# Mutations of a minibinder against sporulation protein YabP

The target is sporulation protein YabP from Bacillota.

Target sequence: MEDKDFDGAEGHVVTITNREQVSIGGVIHVDSFDDQEIIVDTDLGTLNLKGEDLHIKQLSLDEGYLEVEGVVNSVAYSIRPKGRGERAKSLLERILR

Starting minibinder, 82 residues: SGNPMADPEVRRYIENEAKLMAFYVQNGKTKDEAIDLIVETELFQEIVAAAKEKGQSPDAFVEMMRGAFAAALEARLEELAQ

A model of the two together, with the target as the first chain:
């Protein structure tokens, strides 16, 4: 009963190296991706990675692992990513145009 | 008219999804499974909901977009194979 605090054999870990590389464990899937924002569902919640010139270097769903390169501005967890609905409507309007 | 790849923002979205789908395929998913993963995202589901709100057929819209995703995935996989 004392196996709290996310200290099991596997889990969700975020490692930021030199503010230019992020390694993320516990990845369930990538919800969206562009060069300024990557939204990732993880074992412990939805993670928003914001930056510049972001690109995926490695992704393994079997290992639950994602590696991103670029300039890292922020890493944050959110229940509902801000602006997703506005982006969806903007994309739709452009698709239908 | 009616070509989603003509708009630069839509093209960027589809091309980024193709990069992600290619990573899924490289990690053991079939092409259909990779496309399913994109269709199941919350962002895409919100796009479909917005299409329905504007009077579009959700099924027809999804089918069109699955075609675009499939074409972009094929192009990305060919690029990676060189």
């Amino acid at each position: 009963m004392e196996d709290k605090d996310f200290d099991g054999a596997e889990g969700h870990v975020v490692t930021i190296t030199n503010r230019e590389q992020v390694s993320i464990g516990g990845v369930i899937h990538v919800d969206s991706f562009d060069d300024q924002e990557i939204i990732v569902d993880t074992d412990l919640g939805t993670l928003n990675l914001k930056g510049e010139d972001l690109h995926i270097k490695q992704l393994s769903l079997d290992e639950g692992y994602l590696e991103v390169e670029g300039v890292v501005n922020s890493v944050a967890y959110s229940i509902r990513p801000k602006g997703r609905g506005e982006r969806a409507k903007s994309l739709l309007e452009r698709i239908l145009r | 008219s009616g070509n989603p790849m003509a708009d630069p923002e839509v093209r960027r979205y589809i091309e980024n999804e193709a990069k992600l789908m290619a990573f899924y395929v490289q990690n053991g998913k079939t092409k259909d499974e990779a496309i399913d993963l994109i269709v199941e995202t919350e962002l895409f589901q919100e796009i479909v909901a917005a299409a329905k709100e504007k009077g579009q057929s959700p099924d027809a819209f999804v089918e069109m977009m699955r075609g675009a995703f499939a074409a972009a995935l094929e192009a990305r996989l060919e690029e990676l194979a060189q």

Every structure and every effect on binding described here is a computed prediction, not a measurement.

## F61V

F61, in helix 4 of the binder, rests against the target's L92 and I95. With valine there, the binder should bind about as avidly as its parent, the starting design. V61 reaches only L92, but the binder's M64 now meets target I95, which may make up for the missing ring. The parent stays.

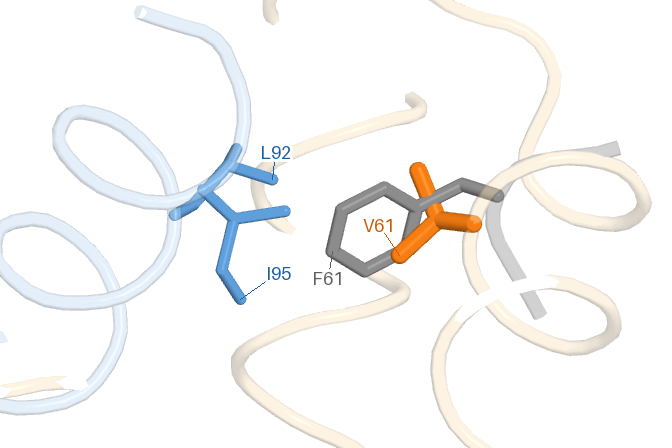
F61V beside target L92 and I95, with the old side chain in gray, the new one in orange and target residues in blue. These views use one predicted model apiece and draw its polar contacts as dashes; the text goes by what most predictions agree on, which may be fewer bonds.

## E46D

The binder's E46, in helix 3, lies against target R84 and hydrogen-bonds to the backbone of G85. Predicted affinity is retained when it is shortened to aspartate. D46 trades those contacts for a salt bridge with R84, apparently an even exchange, and the mutation is not carried forward.

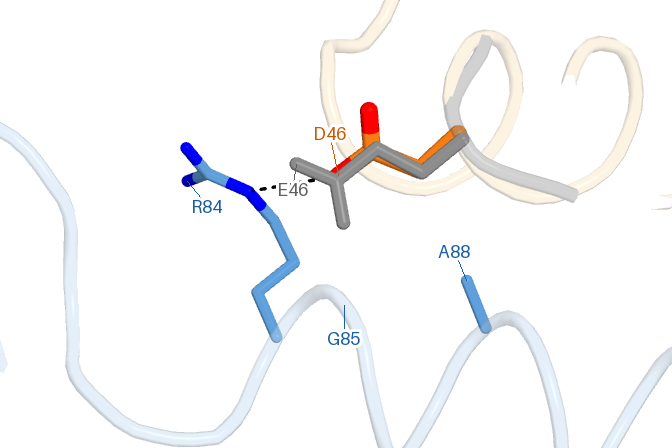
E46D with target R84, G85 and A88.

## N27D

N27, in binder helix 1, only grazes target L59. Carrying N27D, the binder forms a modelled interaction that is stronger than the parent's. The aspartate sits against target S60 and hydrogen-bonds to it, which probably outweighs the cost of bringing a negative charge near target D62. This variant becomes the parent.

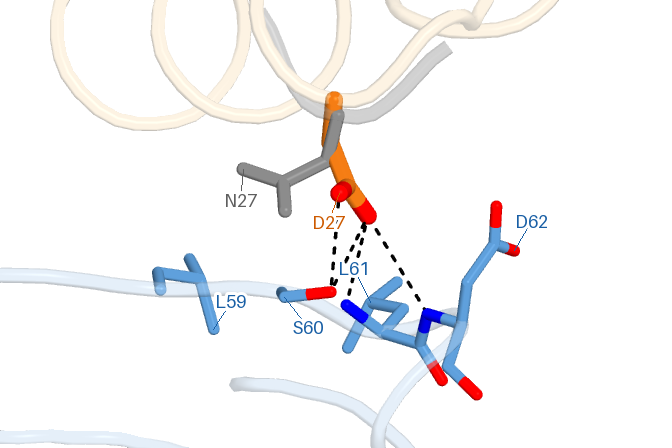
N27D with target L59, S60, L61 and D62.

## E9D/F23M/I47V

In binder helix 1, E9 touches target R94, and F23 covers the strand residues I56, K57 and L59. I47, in helix 3, meets target A88, L91 and L92. The binder with all three mutations should bind less avidly than the parent, which is kept.

D9 adds a salt bridge to R94 and V47 keeps its partners, while M23 loses K57. Removing the aromatic ring is a plausible cause, though the mutations are not separated here.

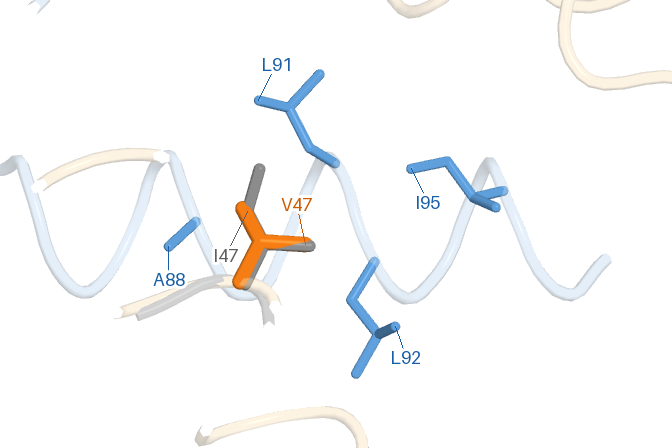
I47V with target A88, L91, L92 and I95.

## F23H/E42P/Q56E

Here F23, on the target's strand, changes along with Q56, a binder loop residue touching target L96, and E42 in helix 3. E42 makes a backbone hydrogen bond to target D31 and a salt bridge with R84, close to the acidic D31 and D41. Predicted affinity is diminished, and the parent stands.

H23 loses target K57, while E56 still touches L96. P42 lies against H29, D31 and R84 but, having neither an amide hydrogen nor a charge, gives up both polar interactions. Position 23, position 42 or both could be responsible.

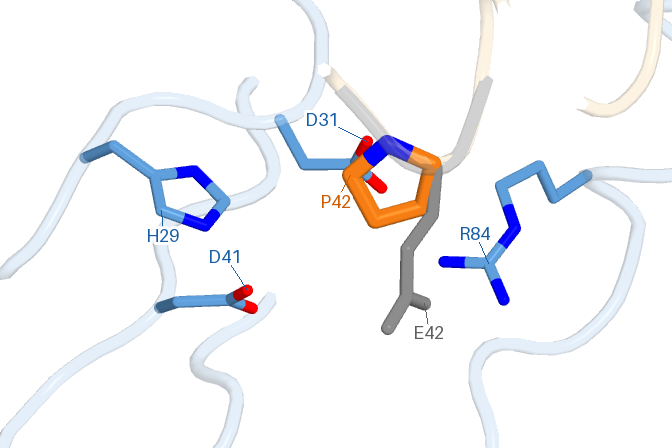
E42P with target H29, D31, D41 and R84.

## S1E/K29G/T41Y

These mutations all fall in binder loops: S1 brushes target R97, K29 forms a salt bridge with D62, and T41 rests on D31. The variant's predicted interaction is far weaker than the parent's, and it is dropped.

No reliable bound arrangement emerges, so there are no new contacts to read. Glycine cannot keep the salt bridge, and tyrosine may be too large beside D31, but both explanations are conjecture.

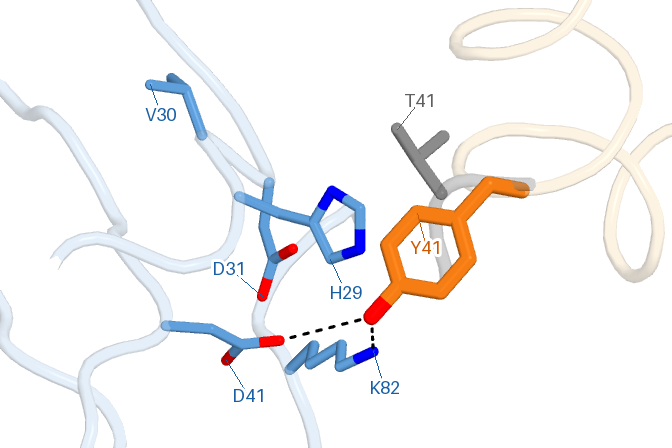
T41Y with target H29, V30, D31, D41 and K82.

## Y13V/T41H/A51Y

The binder's Y13, in helix 1, touches target L91, T41 touches D31, and A51, in helix 3, touches L92. This variant should bind far less avidly than the parent and is not kept.

Locally it looks reasonable: V13 keeps L91, Y51 extends to L96, and H41 hydrogen-bonds to the backbone of V30 and D31. However, the binder's L43 loses its backbone hydrogen bond to D31 and its contact with R84. A larger residue at 41 may displace the neighbouring segment, though the other mutations could contribute.

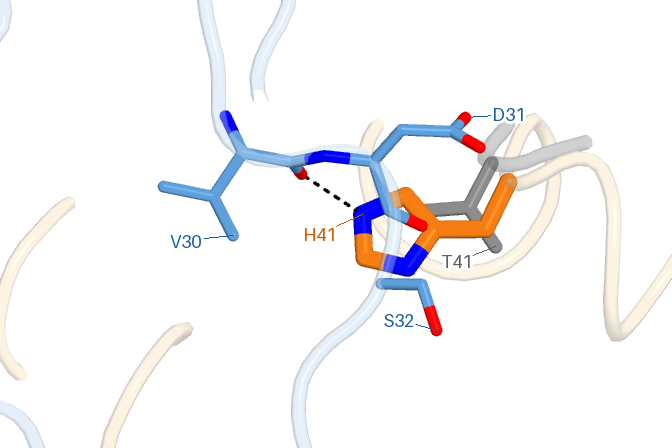
T41H with target V30, D31 and S32.

## E42Y

This time the binder's E42 changes alone, so tyrosine replaces the residue linking target D31 and R84. Computed affinity falls sharply, and the parent stays.

Y42 lies against target H29 instead, with the salt bridge and backbone hydrogen bond gone. The binder's T41 and L43 also lose their hold on D31, suggesting that the ring shifts this whole segment off the strand.

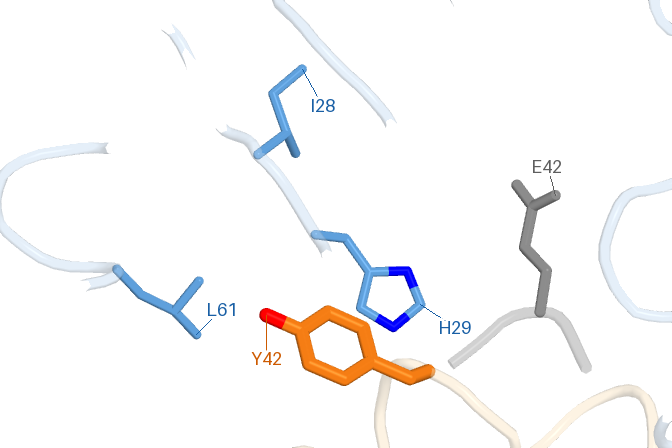
E42Y with target I28, H29 and L61, the old binder superimposed on the new pose.

## E17L/L20V/A50G

In binder helix 1, E17 has no consistent target contact, while L20 sits against V30 and F33. A50, in helix 3, touches target L92. Carrying these mutations, the binder is predicted to interact more strongly than the parent, and all three are carried forward.

L17 still makes no steady contact, V20 keeps both partners, and G50 hardly reaches L92. Elsewhere, binder Y24 gains a hydrogen bond to the backbone of target V30, and binder L43 and K54 reach R87 and L92, respectively. The shorter valine may let helix 1 settle against the strand, but this variant alone cannot assign the credit.

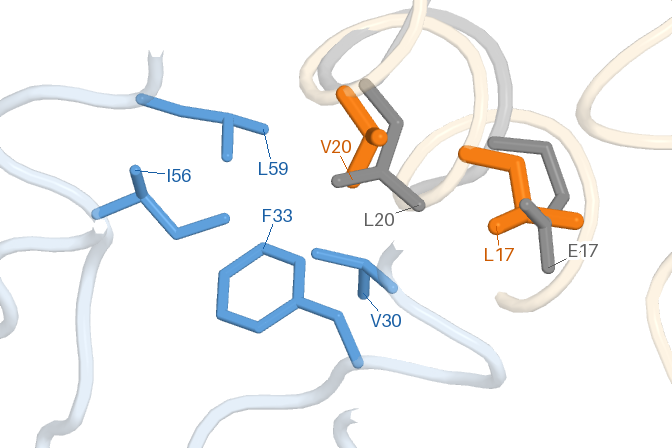
L20V and E17L with target V30, F33, I56 and L59.

## Y13L

The binder's Y13 leans on L91 in the target's helix. With leucine in its place, predicted affinity is diminished versus the new parent, which stays. L13 still touches L91, but binder L43 loses target R84 and R87, despite small additions such as a salt bridge from binder E9 to R94. The larger ring may help position the target helix against the binder.

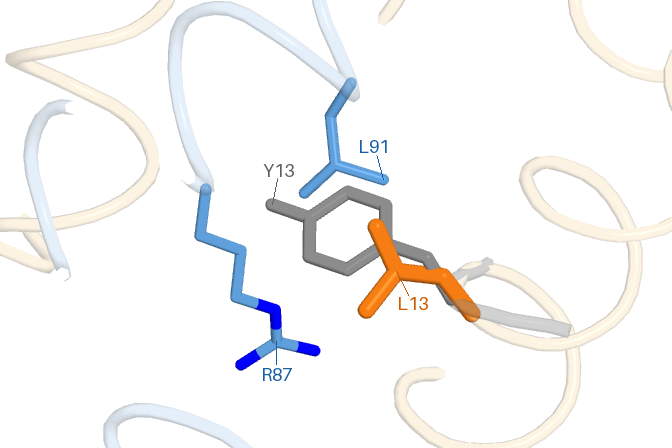
Y13L with target R87 and L91.

## T41K

T41, the binder loop residue resting on target D31, now changes alone. With lysine there, the modelled interaction is far weaker than the parent's, and the variant is set aside.

One might expect a salt bridge with D31, but K41 lies against target H29 instead. Binder V20 also loses F33, and Y24 loses its hydrogen bond to V30. Together with the tyrosine and histidine variants, this suggests that the site needs a compact side chain.

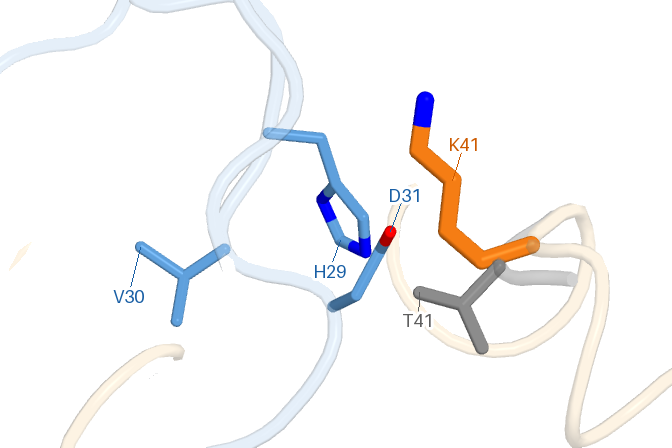
T41K with target H29, V30 and D31.

## D27N/K29L/L43V

In this parent, D27 hydrogen-bonds to target S60 and the backbone of L61 and D62, while K29 pairs with D62. Binder L43 makes a backbone hydrogen bond to D31 and touches R84, R87 and A88. The triple variant should bind far less avidly and is not kept.

N27 still hydrogen-bonds to the target backbone, at L59 and L61. L29 exchanges the salt bridge for contact with L61, and V43 retains only R84. Weakening separate parts of the interface at once probably accounts for the size of the drop.

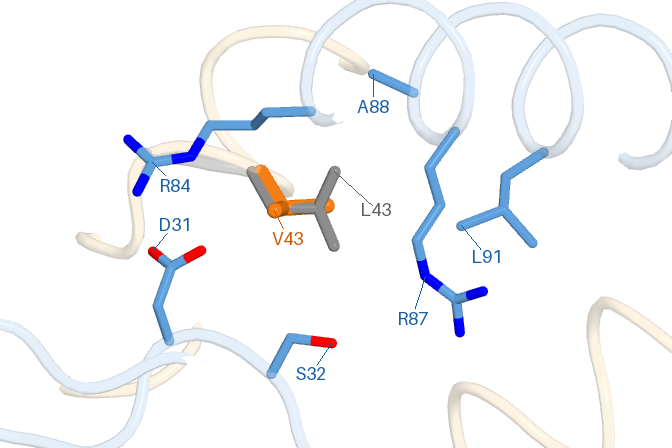
L43V with target D31, S32, R84, R87, A88 and L91.

## E42D

Aspartate shortens the binder's E42, between target D31 and R84, without altering its charge. Predicted affinity is retained, and the parent is unchanged. D42 preserves the backbone hydrogen bond and the salt bridge, although it sits near the like charges of target D31 and D41. Either acid seems able to do this job.

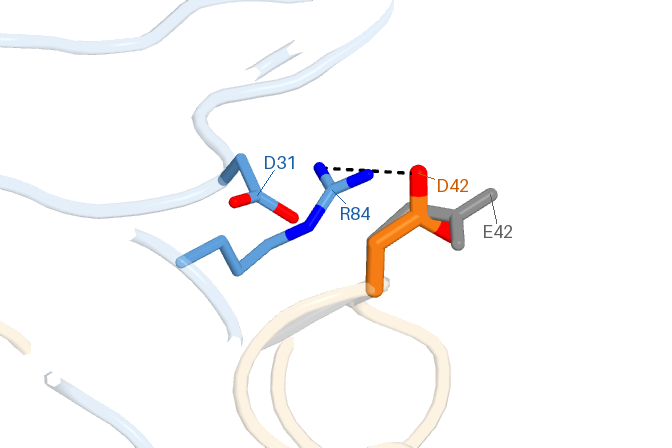
E42D with target D31 and R84.

## V20L

This mutation restores leucine where the binder's V20 meets target V30 and F33. The resulting interaction is predicted to be weaker than the parent's, so valine stays.

L20 touches only V30, and the hydrogen bond from binder Y24 to the V30 backbone disappears. That bond arrived with L20V, so this isolated reversal supports the idea that the smaller side chain lets Y24 reach the strand.

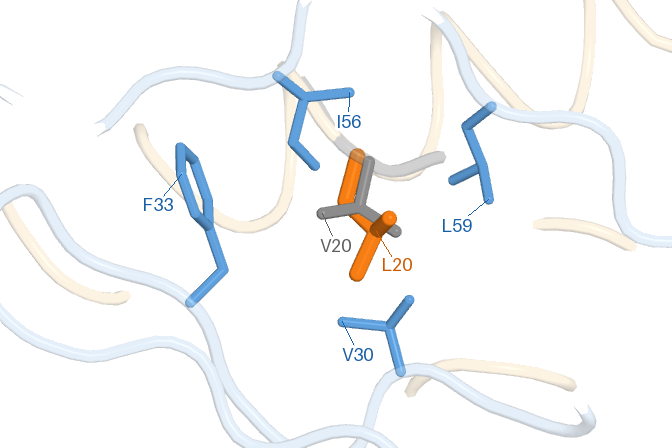
V20L with target V30, F33, I56 and L59.

## F23L

The parent's F23 spans the target strand across I56, K57, Q58 and L59. The binder with F23L should bind less avidly, and phenylalanine is kept. Leucine reaches only I56 and L59, just as methionine and histidine do. Hydrophobicity alone seems insufficient, with the broad phenyl ring covering more of the strand than any of these replacements.

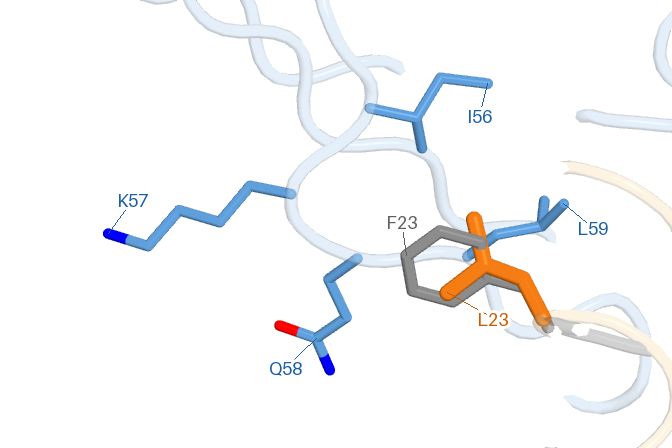
F23L with target I56, K57, Q58 and L59.

## V20L/D27N/E42A

Binder V20 touches target V30 and F33, D27 holds the stretch from S60 to D62, and E42 links D31 and R84. With all three mutated, expected affinity is greatly diminished, and the parent stands.

L20 again loses F33, and binder Y24 loses its hydrogen bond. N27 merely brushes L59, while A42 keeps the backbone bond to D31 but cannot form the salt bridge. The starting residues at 20 and 27 each fare worse in single comparisons, so alanine's share is uncertain.

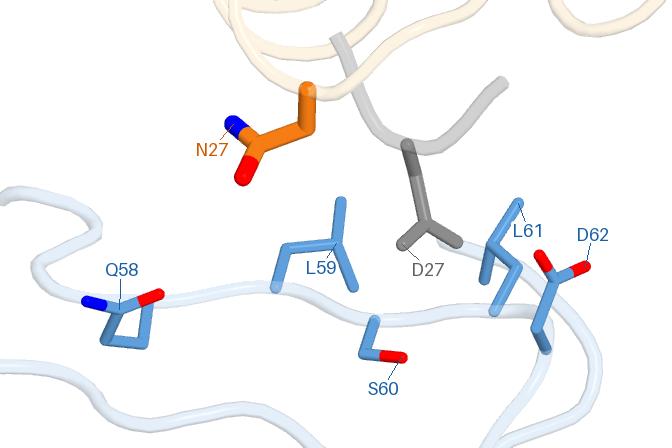
D27N with target residues Q58 through D62.

## E9Q/L43M/I47V

All three binder positions face the target's helix: E9 at R94, L43 at R84, R87 and A88, and I47 at A88, L91 and L92. The variant's computed interaction is weaker than the parent's, and it is dropped.

Q9 hydrogen-bonds to R94 and M43 keeps leucine's contacts, but V47 loses L91, and binder D7 loses a salt bridge with R97. Thinner packing at 47 could contribute, although I47V is not isolated in either variant carrying it.

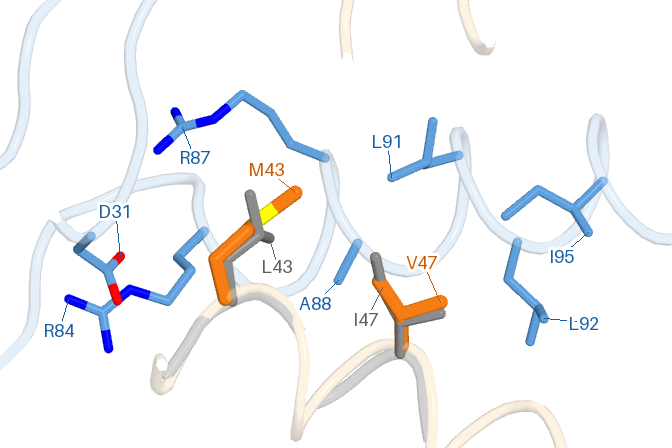
L43M and I47V with target D31, R84, R87, A88, L91, L92 and I95.

## Q56I

The binder's Q56 lies in a loop against target L96. With isoleucine there, the binder should bind about as avidly as the parent, which stays. The new side chain touches the same leucine and nothing more, so extra hydrophobicity appears to offer little here.

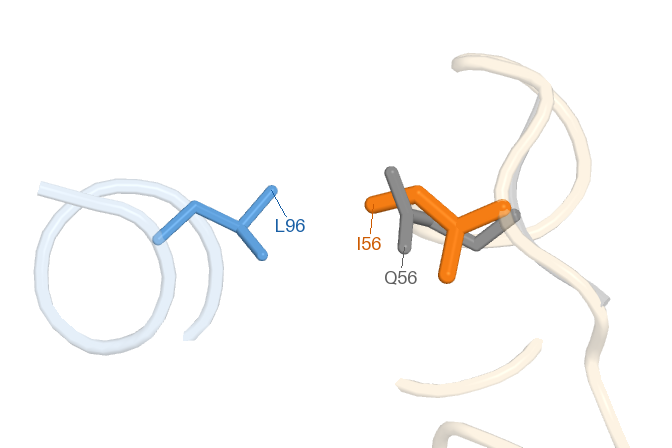
Q56I with target L96.

## E9V/N16G/D27R

Along binder helix 1, E9 touches target R94, N16 lies on F33 and hydrogen-bonds to its backbone, and D27 engages S60 through D62. Predicted affinity is diminished with these mutations, and the parent is kept.

V9 still touches R94, but G16 scarcely reaches F33, and R27 only skims Q58 and L59 without pairing with D62. Binder Y24 also loses its bond to V30. The lost hydrogen bonds probably outweigh new salt bridges from binder R12 to target D34 and D35.

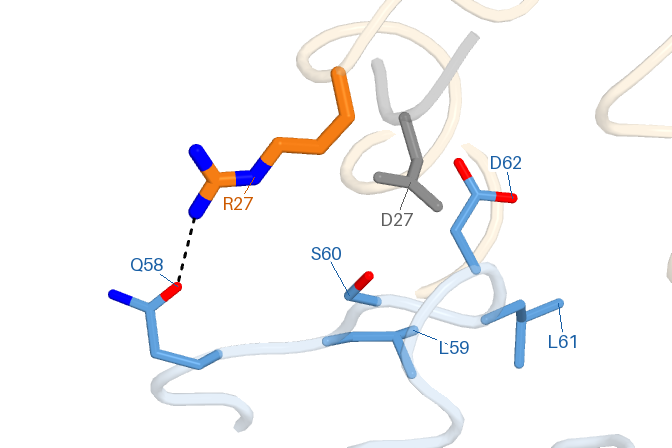
D27R with target residues Q58 through D62.

## The resulting design and what YabP wants

The best design carries E17L/L20V/N27D/A50G and is predicted to bind far more strongly than the starting binder.

Final sequence: SGNPMADPEVRRYIENLAKVMAFYVQDGKTKDEAIDLIVETELFQEIVAGAKEKGQSPDAFVEMMRGAFAAALEARLEELAQ

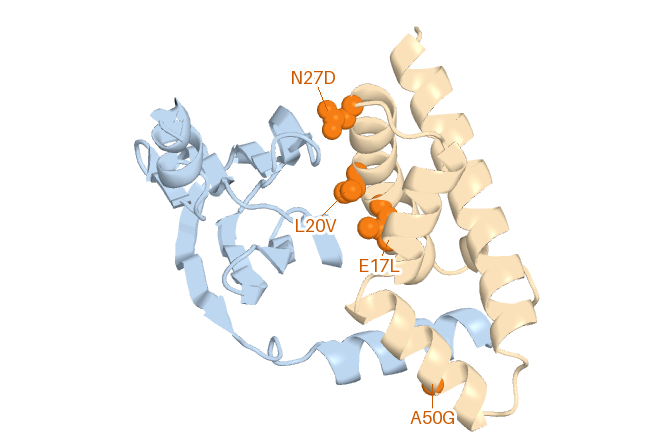
The whole final complex, with the target in pale blue, the binder in pale orange and side chains that differ from the start as orange spheres.

Against YabP's strands, the predictions favor a closely fitted helix 1. That means valine rather than leucine at binder position 20, against target V30 and F33, with Y24 reaching the V30 backbone. Phenylalanine at 23 covers target I56 through L59, and aspartate at 27 hydrogen-bonds to S60 and the adjoining loop. Binder K29 pairs with target D62, though its contribution is not isolated, nor are those of L17 and G50.

Binder positions 41 to 43 appear especially sensitive. The predictions favor a compact threonine at 41, either acid at 42 to pair with target R84, and backbone hydrogen bonds from 42 and 43 to target D31. Every variant with a large predicted loss carries a mutation in this segment.

Along the target's helix, the predictions favor keeping binder Y13 against L91, and more tentatively L43 and I47 against the surface from R84 to L92. There is some latitude at binder positions 46, 56 and 61, where aspartate, isoleucine and valine, respectively, change little. The mutations to avoid are those that add bulk at 41, replace the acid at 27 or 42, or give up the large rings at 13 and 23.